User: The target is a glutaredoxin domain-containing protein: MTEITSITDWKKNIMDSNFLLLITKESCEDCREVERYLENHDYRIDEYDIKKINLDNLESKKLIESMEWIKIEVDYVPFWSLIIDSIRVKSIKGNIELVKEIL

The starting antibody Fv, with each chain numbered sequentially, is: VH: EVQLVQSGAEVKKPGASVKVSCKASGYNFIDHDIHWVRQAPGQGLEWIGYIDPENGGTTYARKFQGRVTMTADTSTSTVYMELSSLRSEDTAVYYCAREHLILKGVFGYWGQGTLVTVSS VL: DVQVTQSPSSLSASVGDRVTITCRSSQSLLDEFGKNKLSWYLHKPGKAPQLLIYEATNRLSGVPDRFSGSGSGTDFTLTISSLQPEDFATYYCQQGYDDLLTFGQGTKVEIK

Predicted complex (target, then binder):
């Protein structure tokens, strides 16, 4: 599963593809369950590849600080956003069962 | 829905201890630090400290070091704050507050408060 | 330890008034990412504190746009552009720069 850790990587990924963004923390057991599920499903749900931001990755601190919407909207992990044409079009918080509600 | 539900009011004598509980629901308990804040009558808000429920790590304000102990029980999603050697100036409403997932030192969710009265 | 001091300690105002409250920190609250680690809370008797502003200027979702925060470094301001009946309360600034957090002493806003 691709992890996005920099502003440059973020801009490249949203320009090059539509994808499902997964936001996680290291302490999050539900996040680990989701990642185990995705490993067995080629890190895809429907037509979308999954790309991750890990809130606890020190290399990603500058990226996370640049993304004001994360601070406002992400109050629970796992957190999901659907990215279409460089825009976050839908978001949901919860496990793998709930993510299908935004596809 | 995120909720922090605290234990009921307490009346204590000087020299005693009090243990206030804060039961969390509606989120992944170990993902958020829990802070404690109090307000004595006629006074402002005063920060006491926090606990990381993942590992039990704590940090306390200097004023409370040695008198406060915070613990977490992950099986019940409950945080406890125990204050010992109580004095009349410890009379206050005690709040637990959940730290924001990303913004350290930012509190969007609070318990309803627990009145602790210390009187002879 | 980092101290934050509010001014005034109390004020009286009428519905519709513009209200300004200041908060001064003993040291800069600006972190390495250019974010000011200062929050503003509203507190009413018998209720828990309510977060209004984080990182000095960012309004929490659901907070009315009449509330605004400004300032940087050591000097910060909370402004209520047009006071409403539900806005009489005590307001607190709080620094989150240091691991040992501190609140200002509060500003009580009373309706005339």
């Amino acid at each position: 599963m691709t992890e996005i850790t920099s502003i440059t990587d973020w801009k490249k990924n949203i320009m090059d593809s539509n994808f499902l963004l997964l936001i996680t923390k290291e302490s999050c057991e539900d996040c680990r369950e989701v990642e185990r599920y995705l490993e067995n499903h080629d890190y895809r749900i429907d037509e979308y590849d999954i790309k991750k931001i890990n809130l606890d990755n020190l290399e990603s601190k500058k990226l996370i600080e640049s993304m004001e919407w994360i601070k406002i909207e992400v109050d629970y992990v796992p957190f999901w956003s659907l990215i279409i044409d460089s825009i976050r079009v839908k978001s949901i918080k919860g496990n793998i069962e709930l993510v299908k509600e935004i596809l | 829905e995120v909720q922090l539900v605290q234990s009921g009011a307490e009346v204590k004598k000087p020299g005693a201890s009090v243990k206030v509980s804060c039961k969390a629901s509606g989120y992944n308990f170990i993902d958020h630090d829990i802070h404690w804040v109090r307000q004595a009558p006629g006074q402002g808000l005063e920060w006491i400290g926090y606990i990381d429920p993942e590992n039990g790590g704590t940090t306390y304000a200097r004023k409370f070091q040695g008198r406060v102990t915070m613990t977490a029980d992950t099986s019940t999603s409950t945080v406890y704050m125990e204050l010992s050697s109580l004095r009349s100036e410890d009379t206050a409403v005690y709040y637990c507050a959940r730290e924001h997932l990303i913004l350290k030192g930012v509190f969007g969710y609070w318990g309803q408060g627990t009145l602790v009265t210390v009187s002879s | 330890d980092v101290q934050v001091t509010q001014s005034p300690s109390s004020l009286s105002a009428s519905v519709g008034d513009r209200v300004t409250i200041t908060c001064r920190s003993s040291q800069s609250l600006l972190d390495e990412f250019g974010k000011n680690k200062l929050s503003w809370y509203l507190h009413k008797p018998g209720k828990a504190p309510q977060l209004l502003i984080y990182e000095a200027t960012n309004r929490l979702s659901g907070v009315p746009d009449r509330f605004s925060g400004s300032g940087s470094g050591t000097d910060f301001t909370l402004t209520i552009s047009s006071l409403q009946p539900e806005d009489f309360a005590t307001y607190y600034c709080q620094q989150g720069y240091d691991d040992l957090l501190t609140f200002g002493q509060g500003t009580k806003v009373e309706i005339k």

Expert: Every structure and every effect on binding described here comes from computation, not measurement.

User: What does VH p.Ile102Leu + VH p.Gly108Asp + VL p.Phe33Tyr do?

Expert: It scores below the starting design, which remains the template. There, VH Ile102 rests against target Leu55, Ile70 and Lys71, VL Phe33 lies along target Lys61, Lys62 and Glu65, and VH Gly108 makes no stable contact. The candidate has no reliable pose, so the cause is unclear.

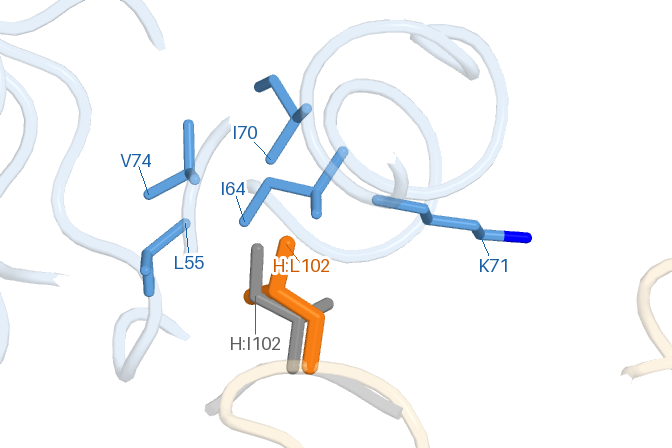
VH p.Ile102Leu, with the old side chain gray, the new one orange, and target residues including Leu55, Ile70 and Lys71 blue. The close-ups each come from a single predicted structure, whose polar contacts are dashed; the discussion ignores those that don't recur across predictions.

User: What about VH p.His100Arg?

Expert: The modelled interface improves greatly, and this candidate becomes the template. In CDR-H3, histidine touches target Lys71 and hydrogen-bonds to its backbone. Arginine instead bonds to the backbone of target Ile72 and reaches target Asp75. That aspartate also gains contact with VH His32, a salt bridge with VH Arg98 and a hydrogen bond to the VH Leu101 backbone, although VL Glu55 loses its packing against target Lys71. A long, positive side chain probably helps seat the loop around this acidic spot.

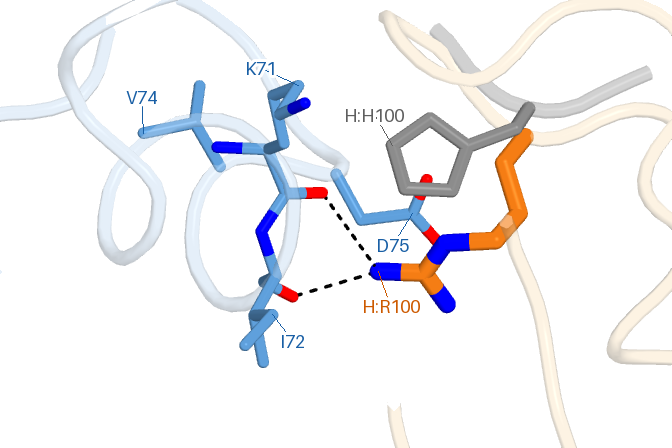
VH p.His100Arg beside target Lys71, Ile72, Val74 and Asp75.

User: How does VL p.Asn58Tyr fare?

Expert: It comes out ahead in the prediction and is kept. This CDR-L2 position trades a hydrogen bond to target Glu68 for packing against it, while VL Lys35 gains a salt bridge to the same glutamate. The ring plausibly covers the glutamate's carbon chain while leaving its charge available.

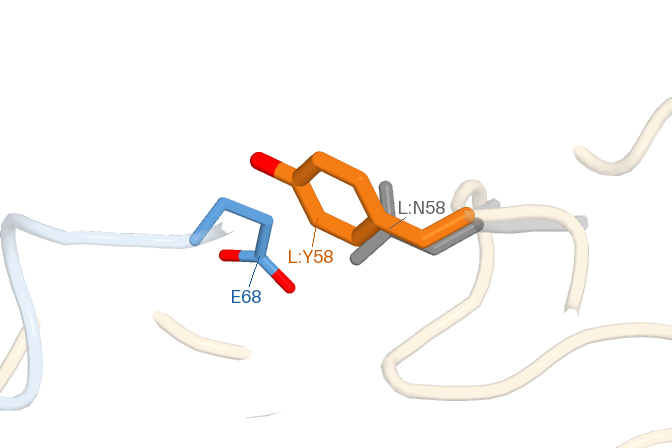
VL p.Asn58Tyr beside target Glu68.

User: And VH p.Ile30Phe + VL p.Tyr54Glu + VL p.Glu55Tyr?

Expert: This candidate scores far below the template and cannot be placed with confidence. In the template, VH Ile30 grazes target Ser27, the framework residue VL Tyr54 leans on target Ile72, and VL Glu55 forms a salt bridge with target Lys71. Losing the packing or the charge pair could matter, but their effects are not separated here.

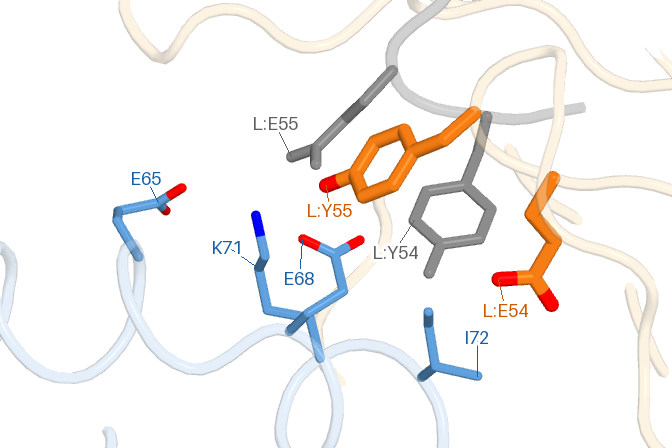
VL p.Tyr54Glu + VL p.Glu55Tyr with target Glu65, Glu68, Lys71 and Ile72.

User: What happens with VH p.Asp31Thr?

Expert: It scores about level with the template and is not adopted. This CDR-H1 aspartate only brushes target Lys25, Ser27 and Val77, whereas threonine packs against target Lys25 and Cys28. VH Tyr27 picks up target Tyr76 and VH Glu54 picks up target Ser27, but VH His32 stops packing against target Asp75. The gains and loss may cancel.

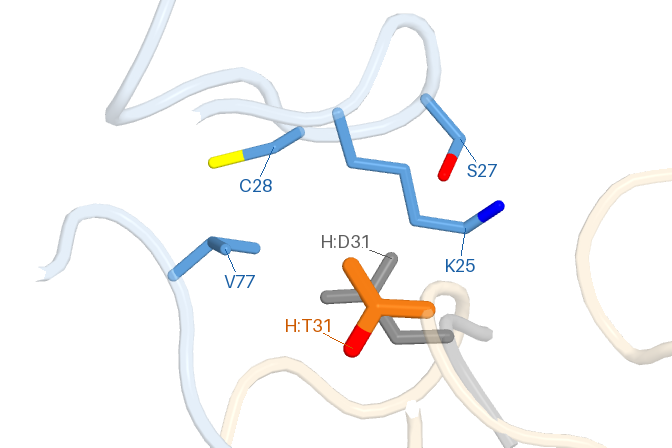
VH p.Asp31Thr near target Lys25, Ser27, Cys28 and Val77.

User: What about VL p.Glu55Gln?

Expert: The modelled interface deteriorates sharply. This CDR-L2 glutamate sits near the like-charged target Glu65 and Glu68, yet pairs with target Lys71. Glutamine, similar in size but neutral, offers that lysine only a hydrogen bond. The salt bridge appears to be worth more than relief from nearby repulsion.

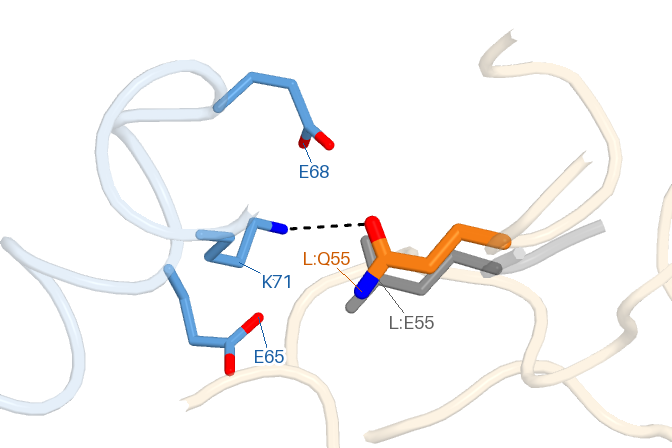
VL p.Glu55Gln among target Glu65, Glu68 and Lys71.

User: And VL p.Tyr58Arg?

Expert: It comes out behind in the prediction, so tyrosine stays. Arginine still lies against target Glu68 and even adds a salt bridge, so the contacts do not explain the drop. An extra charge pair need not improve a design.

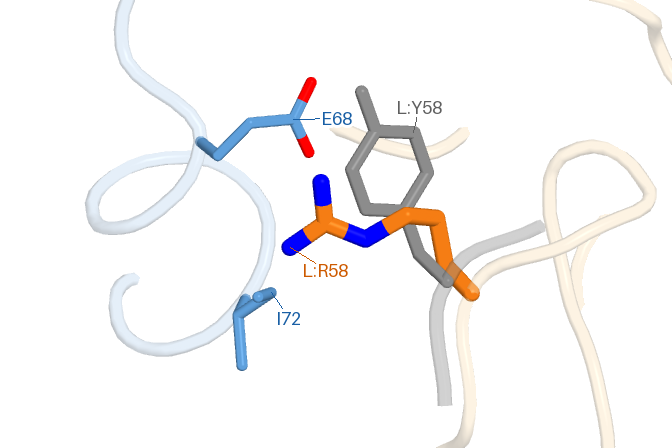
VL p.Tyr58Arg with target Glu68 and Ile72.

User: What does VL p.Glu55Arg do?

Expert: It scores far below the template, with no dependable pose. A positive charge might seem to suit target Glu65 and Glu68, but it removes the partner of target Lys71 and could repel that lysine. As with glutamine, the missing negative charge is the likely problem.

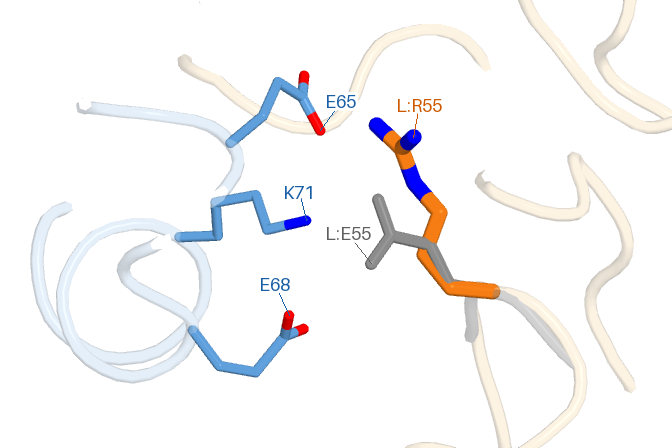
VL p.Glu55Arg laid onto the template's pose, with target Glu65, Glu68 and Lys71.

User: How about VH p.Ile30Leu + VH p.Asp31Thr + VH p.Glu54Asp?

Expert: The candidate scores above the template, and all three substitutions carry forward. Each old residue only skims the target. Now the VH Leu30 backbone hydrogen-bonds to target Ser27, VH Thr31 fits against target Lys25, Cys28 and Val77, and VH Asp54 in CDR-H2 meets target Ser27.

Elsewhere, VH Tyr27 reaches target Tyr76 and VH Ile102 reaches target Ile64, though VH Lys104 approaches the like-charged target Lys25 and VH His32 loses its packing against target Asp75. Since threonine alone makes little difference, the gain presumably needs one or both of the other substitutions.

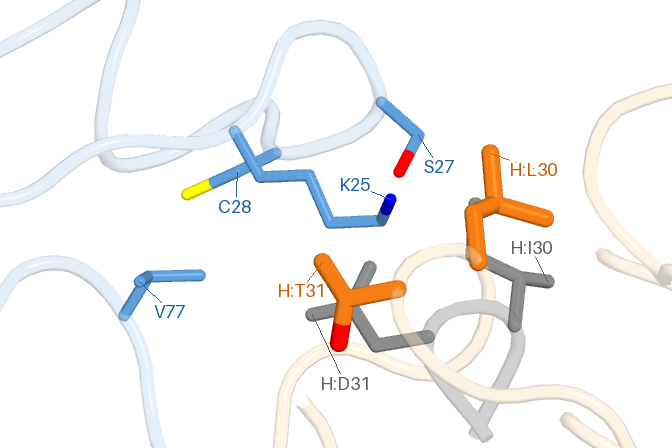
VH p.Ile30Leu + VH p.Asp31Thr with target Lys25, Ser27, Cys28 and Val77.

User: What comes of VH p.Leu101Tyr?

Expert: The modelled interface deteriorates severely, and no trustworthy pose emerges. This CDR-H3 leucine nestles among target Lys25, Leu55, Val74, Asp75, Tyr76 and Val77, with its backbone bonded to Asp75. A bulkier, polar-tipped ring probably cannot fit that partly hydrophobic pocket.

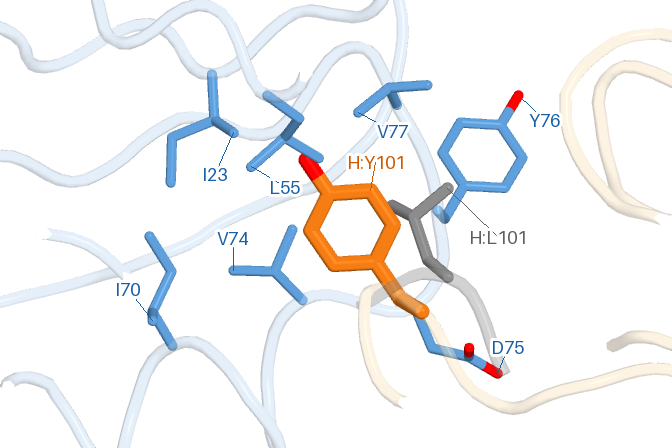
VH p.Leu101Tyr laid onto the template's pose, with target residues including Leu55, Val74, Tyr76 and Val77.

User: And VH p.Leu30Ile + VH p.Thr31Asp + VH p.Ile102Leu?

Expert: This one scores below the template. VH Ile30 lacks the backbone bond to target Ser27. VH Asp31 bonds to that serine and still touches target Lys25, but gives up target Cys28 and Val77. VH Leu102 retains most of isoleucine's packing but misses target Val74. Contacts from VH Tyr27, His32 and Asp54 also disappear, suggesting a looser fit that cannot be pinned on one substitution.

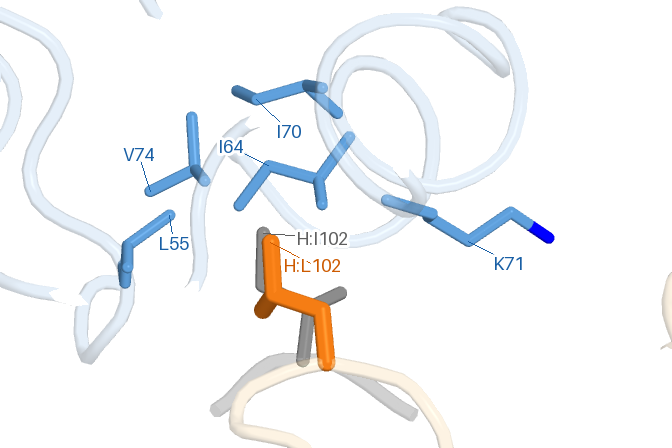
VH p.Ile102Leu with target Leu55, Ile64, Ile70, Lys71 and Val74.

User: What about VH p.Leu30Asn?

Expert: The prediction is essentially unchanged, and leucine stays. Both residues bond to target Ser27 through their backbone, which may be why such different side chains serve equally well.

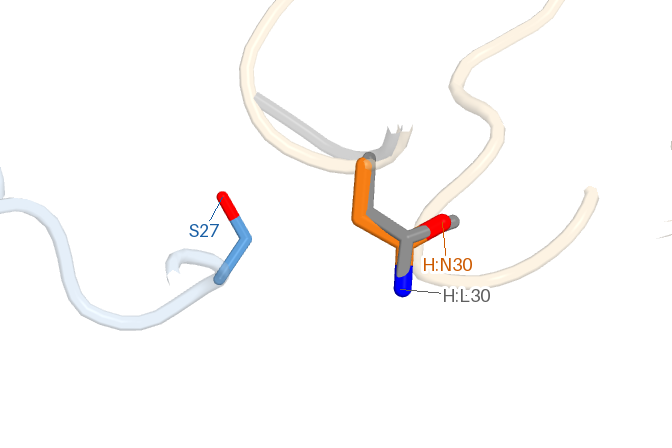
VH p.Leu30Asn beside target Ser27.

User: How does VH p.Asp54Glu + VH p.Arg100Asn + VL p.Phe33Tyr fare?

Expert: It comes out far behind in the prediction. VH Glu54 and VL Tyr33 keep their predecessors' contacts. VH Arg100 bonds to the target Ile72 backbone and, in this template, forms a salt bridge with target Asp75, whereas asparagine merely grazes target Lys71. VH His32, Arg98 and Leu101 also lose their bonds to that aspartate. The arginine's removal is the likeliest cause, though it is not isolated here.

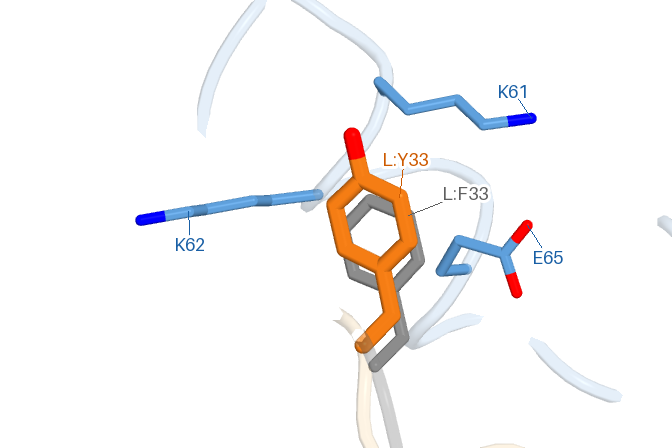
VL p.Phe33Tyr with target Lys61, Lys62 and Glu65.

User: And VH p.Arg98His + VH p.Leu101Val + VL p.Tyr58Ala?

Expert: It scores far below the template, and its placement is uncertain. The substitutions replace a salt-bridge partner of target Asp75, shorten the pocket-filling leucine and remove the ring lying on target Glu68. Any of these could contribute.

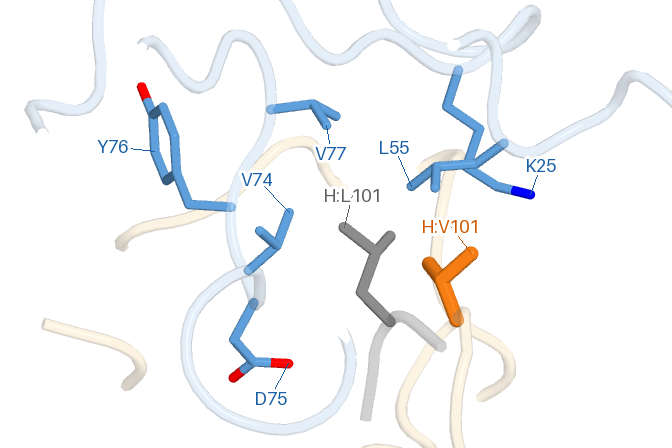
VH p.Leu101Val laid onto the template's pose, with target Lys25, Leu55 and Val74 through Val77.

User: What does VL p.Glu55Tyr do by itself?

Expert: The modelled interface deteriorates greatly, leaving no reliable pose. Tyrosine cannot reproduce glutamate's salt bridge to target Lys71. With amide, basic and aromatic replacements all far behind, the negative charge looks central.

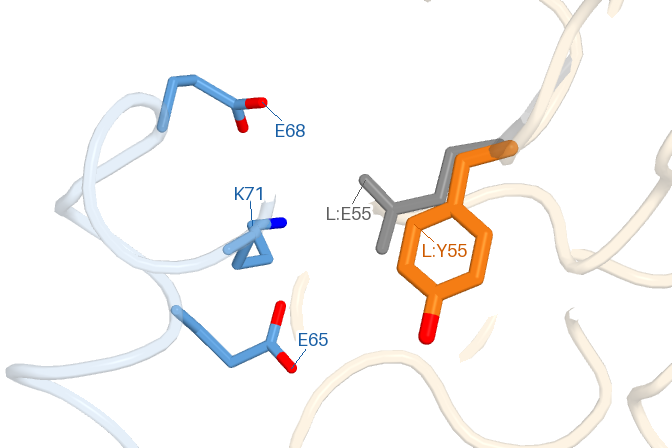
VL p.Glu55Tyr laid onto the template's pose, with target Glu65, Glu68 and Lys71.

User: What about VH p.Gly26Asp + VL p.Phe33Ile + VL p.Leu60Arg?

Expert: In the prediction it comes out far behind, without a convincing pose. In the template, VH Gly26 brushes target Tyr76, VL Leu60 has no consistent contact, and VL Phe33 in CDR-L1 covers the helical target residues Lys61, Lys62 and Glu65. Losing that flat ring, or glycine's flexibility, might hurt, but the cause is unresolved.

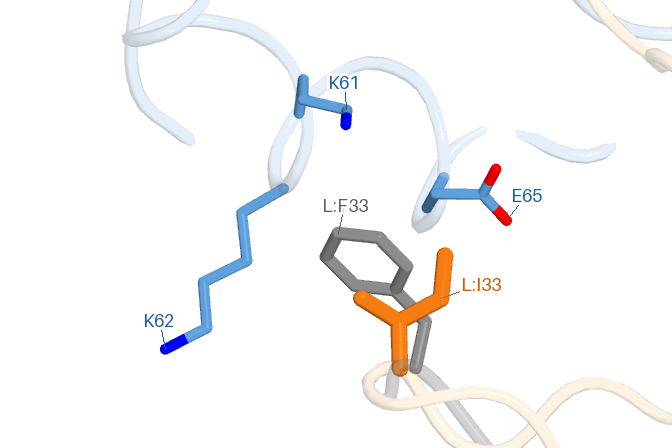
VL p.Phe33Ile laid onto the template's pose, with target Lys61, Lys62 and Glu65.

User: How does VH p.Leu101Met do?

Expert: It scores far below the template and cannot be positioned reliably. Methionine is hydrophobic too, but unbranched and more flexible. Together with the tyrosine result, this suggests that the pocket around target Leu55, Val74 and Val77 favors leucine's particular shape.

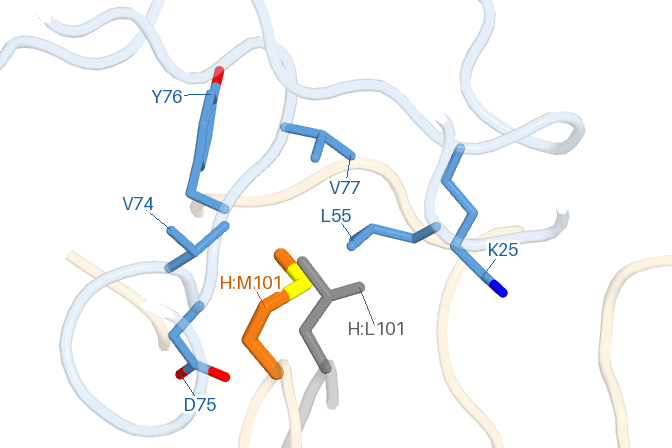
VH p.Leu101Met laid onto the template's pose, with target Lys25, Leu55 and Val74 through Val77.

User: And VH p.Arg98Lys?

Expert: The candidate scores below the template, so this CDR-H3 arginine stays. Lysine preserves the salt bridge with target Asp75, and VH His32 gains a hydrogen bond to that residue, so the contacts leave the decline unexplained. Arginine's broad, flat charged group may simply pair better.

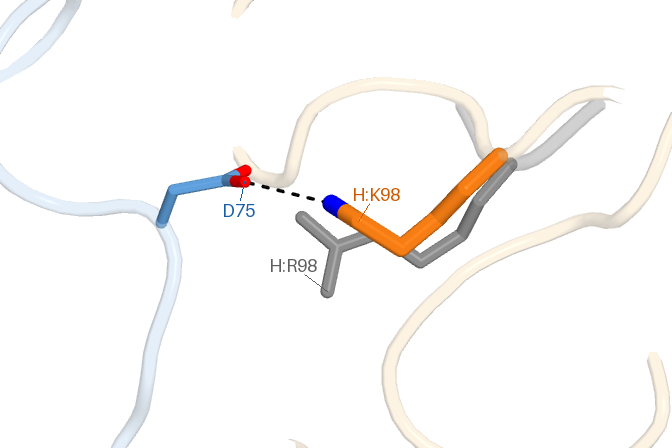
VH p.Arg98Lys beside target Asp75.

User: Which design is best overall?

Expert: It carries VH p.Ile30Leu + VH p.Asp31Thr + VH p.Glu54Asp + VH p.His100Arg + VL p.Asn58Tyr, scores far above the start and has a confidently predicted interface.

Its sequence is: VH: EVQLVQSGAEVKKPGASVKVSCKASGYNFLTHDIHWVRQAPGQGLEWIGYIDPDNGGTTYARKFQGRVTMTADTSTSTVYMELSSLRSEDTAVYYCARERLILKGVFGYWGQGTLVTVSS VL: DVQVTQSPSSLSASVGDRVTITCRSSQSLLDEFGKNKLSWYLHKPGKAPQLLIYEATYRLSGVPDRFSGSGSGTDFTLTISSLQPEDFATYYCQQGYDDLLTFGQGTKVEIK

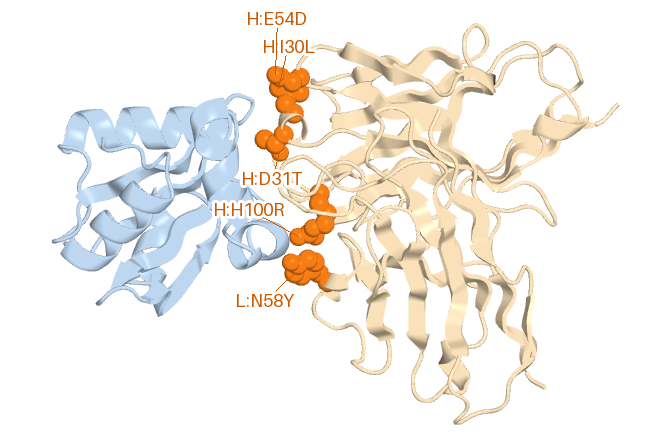
The whole final complex, with the target pale blue, the binder pale orange and the side chains that differ from the start as orange spheres.

User: What does this target want from a binder?

Expert: The predictions favor a CDR-H3 gathered around target Asp75, with arginine at VH 98 and 100 and leucine at VH 101 filling the adjacent pocket. VH Ile102 extends the hydrophobic contact, though it is only varied alongside other substitutions.

In VL, they favor glutamate at 55 to pair with target Lys71 and tyrosine at 58 to lie against target Glu68. The rings of VL Phe33 and Tyr54 add packing whose individual worth is untested. Near target Ser27 and Cys28, VH Leu30, Thr31 and Asp54 are favored as a set, with asparagine also tolerated at VH 30.

The predictions argue against removing the negative charge at VL 55, reshaping VH Leu101, or assuming that any positive residue will do beside a target acid: lysine at VH 98 and arginine at VL 58 both form salt bridges and still come out behind.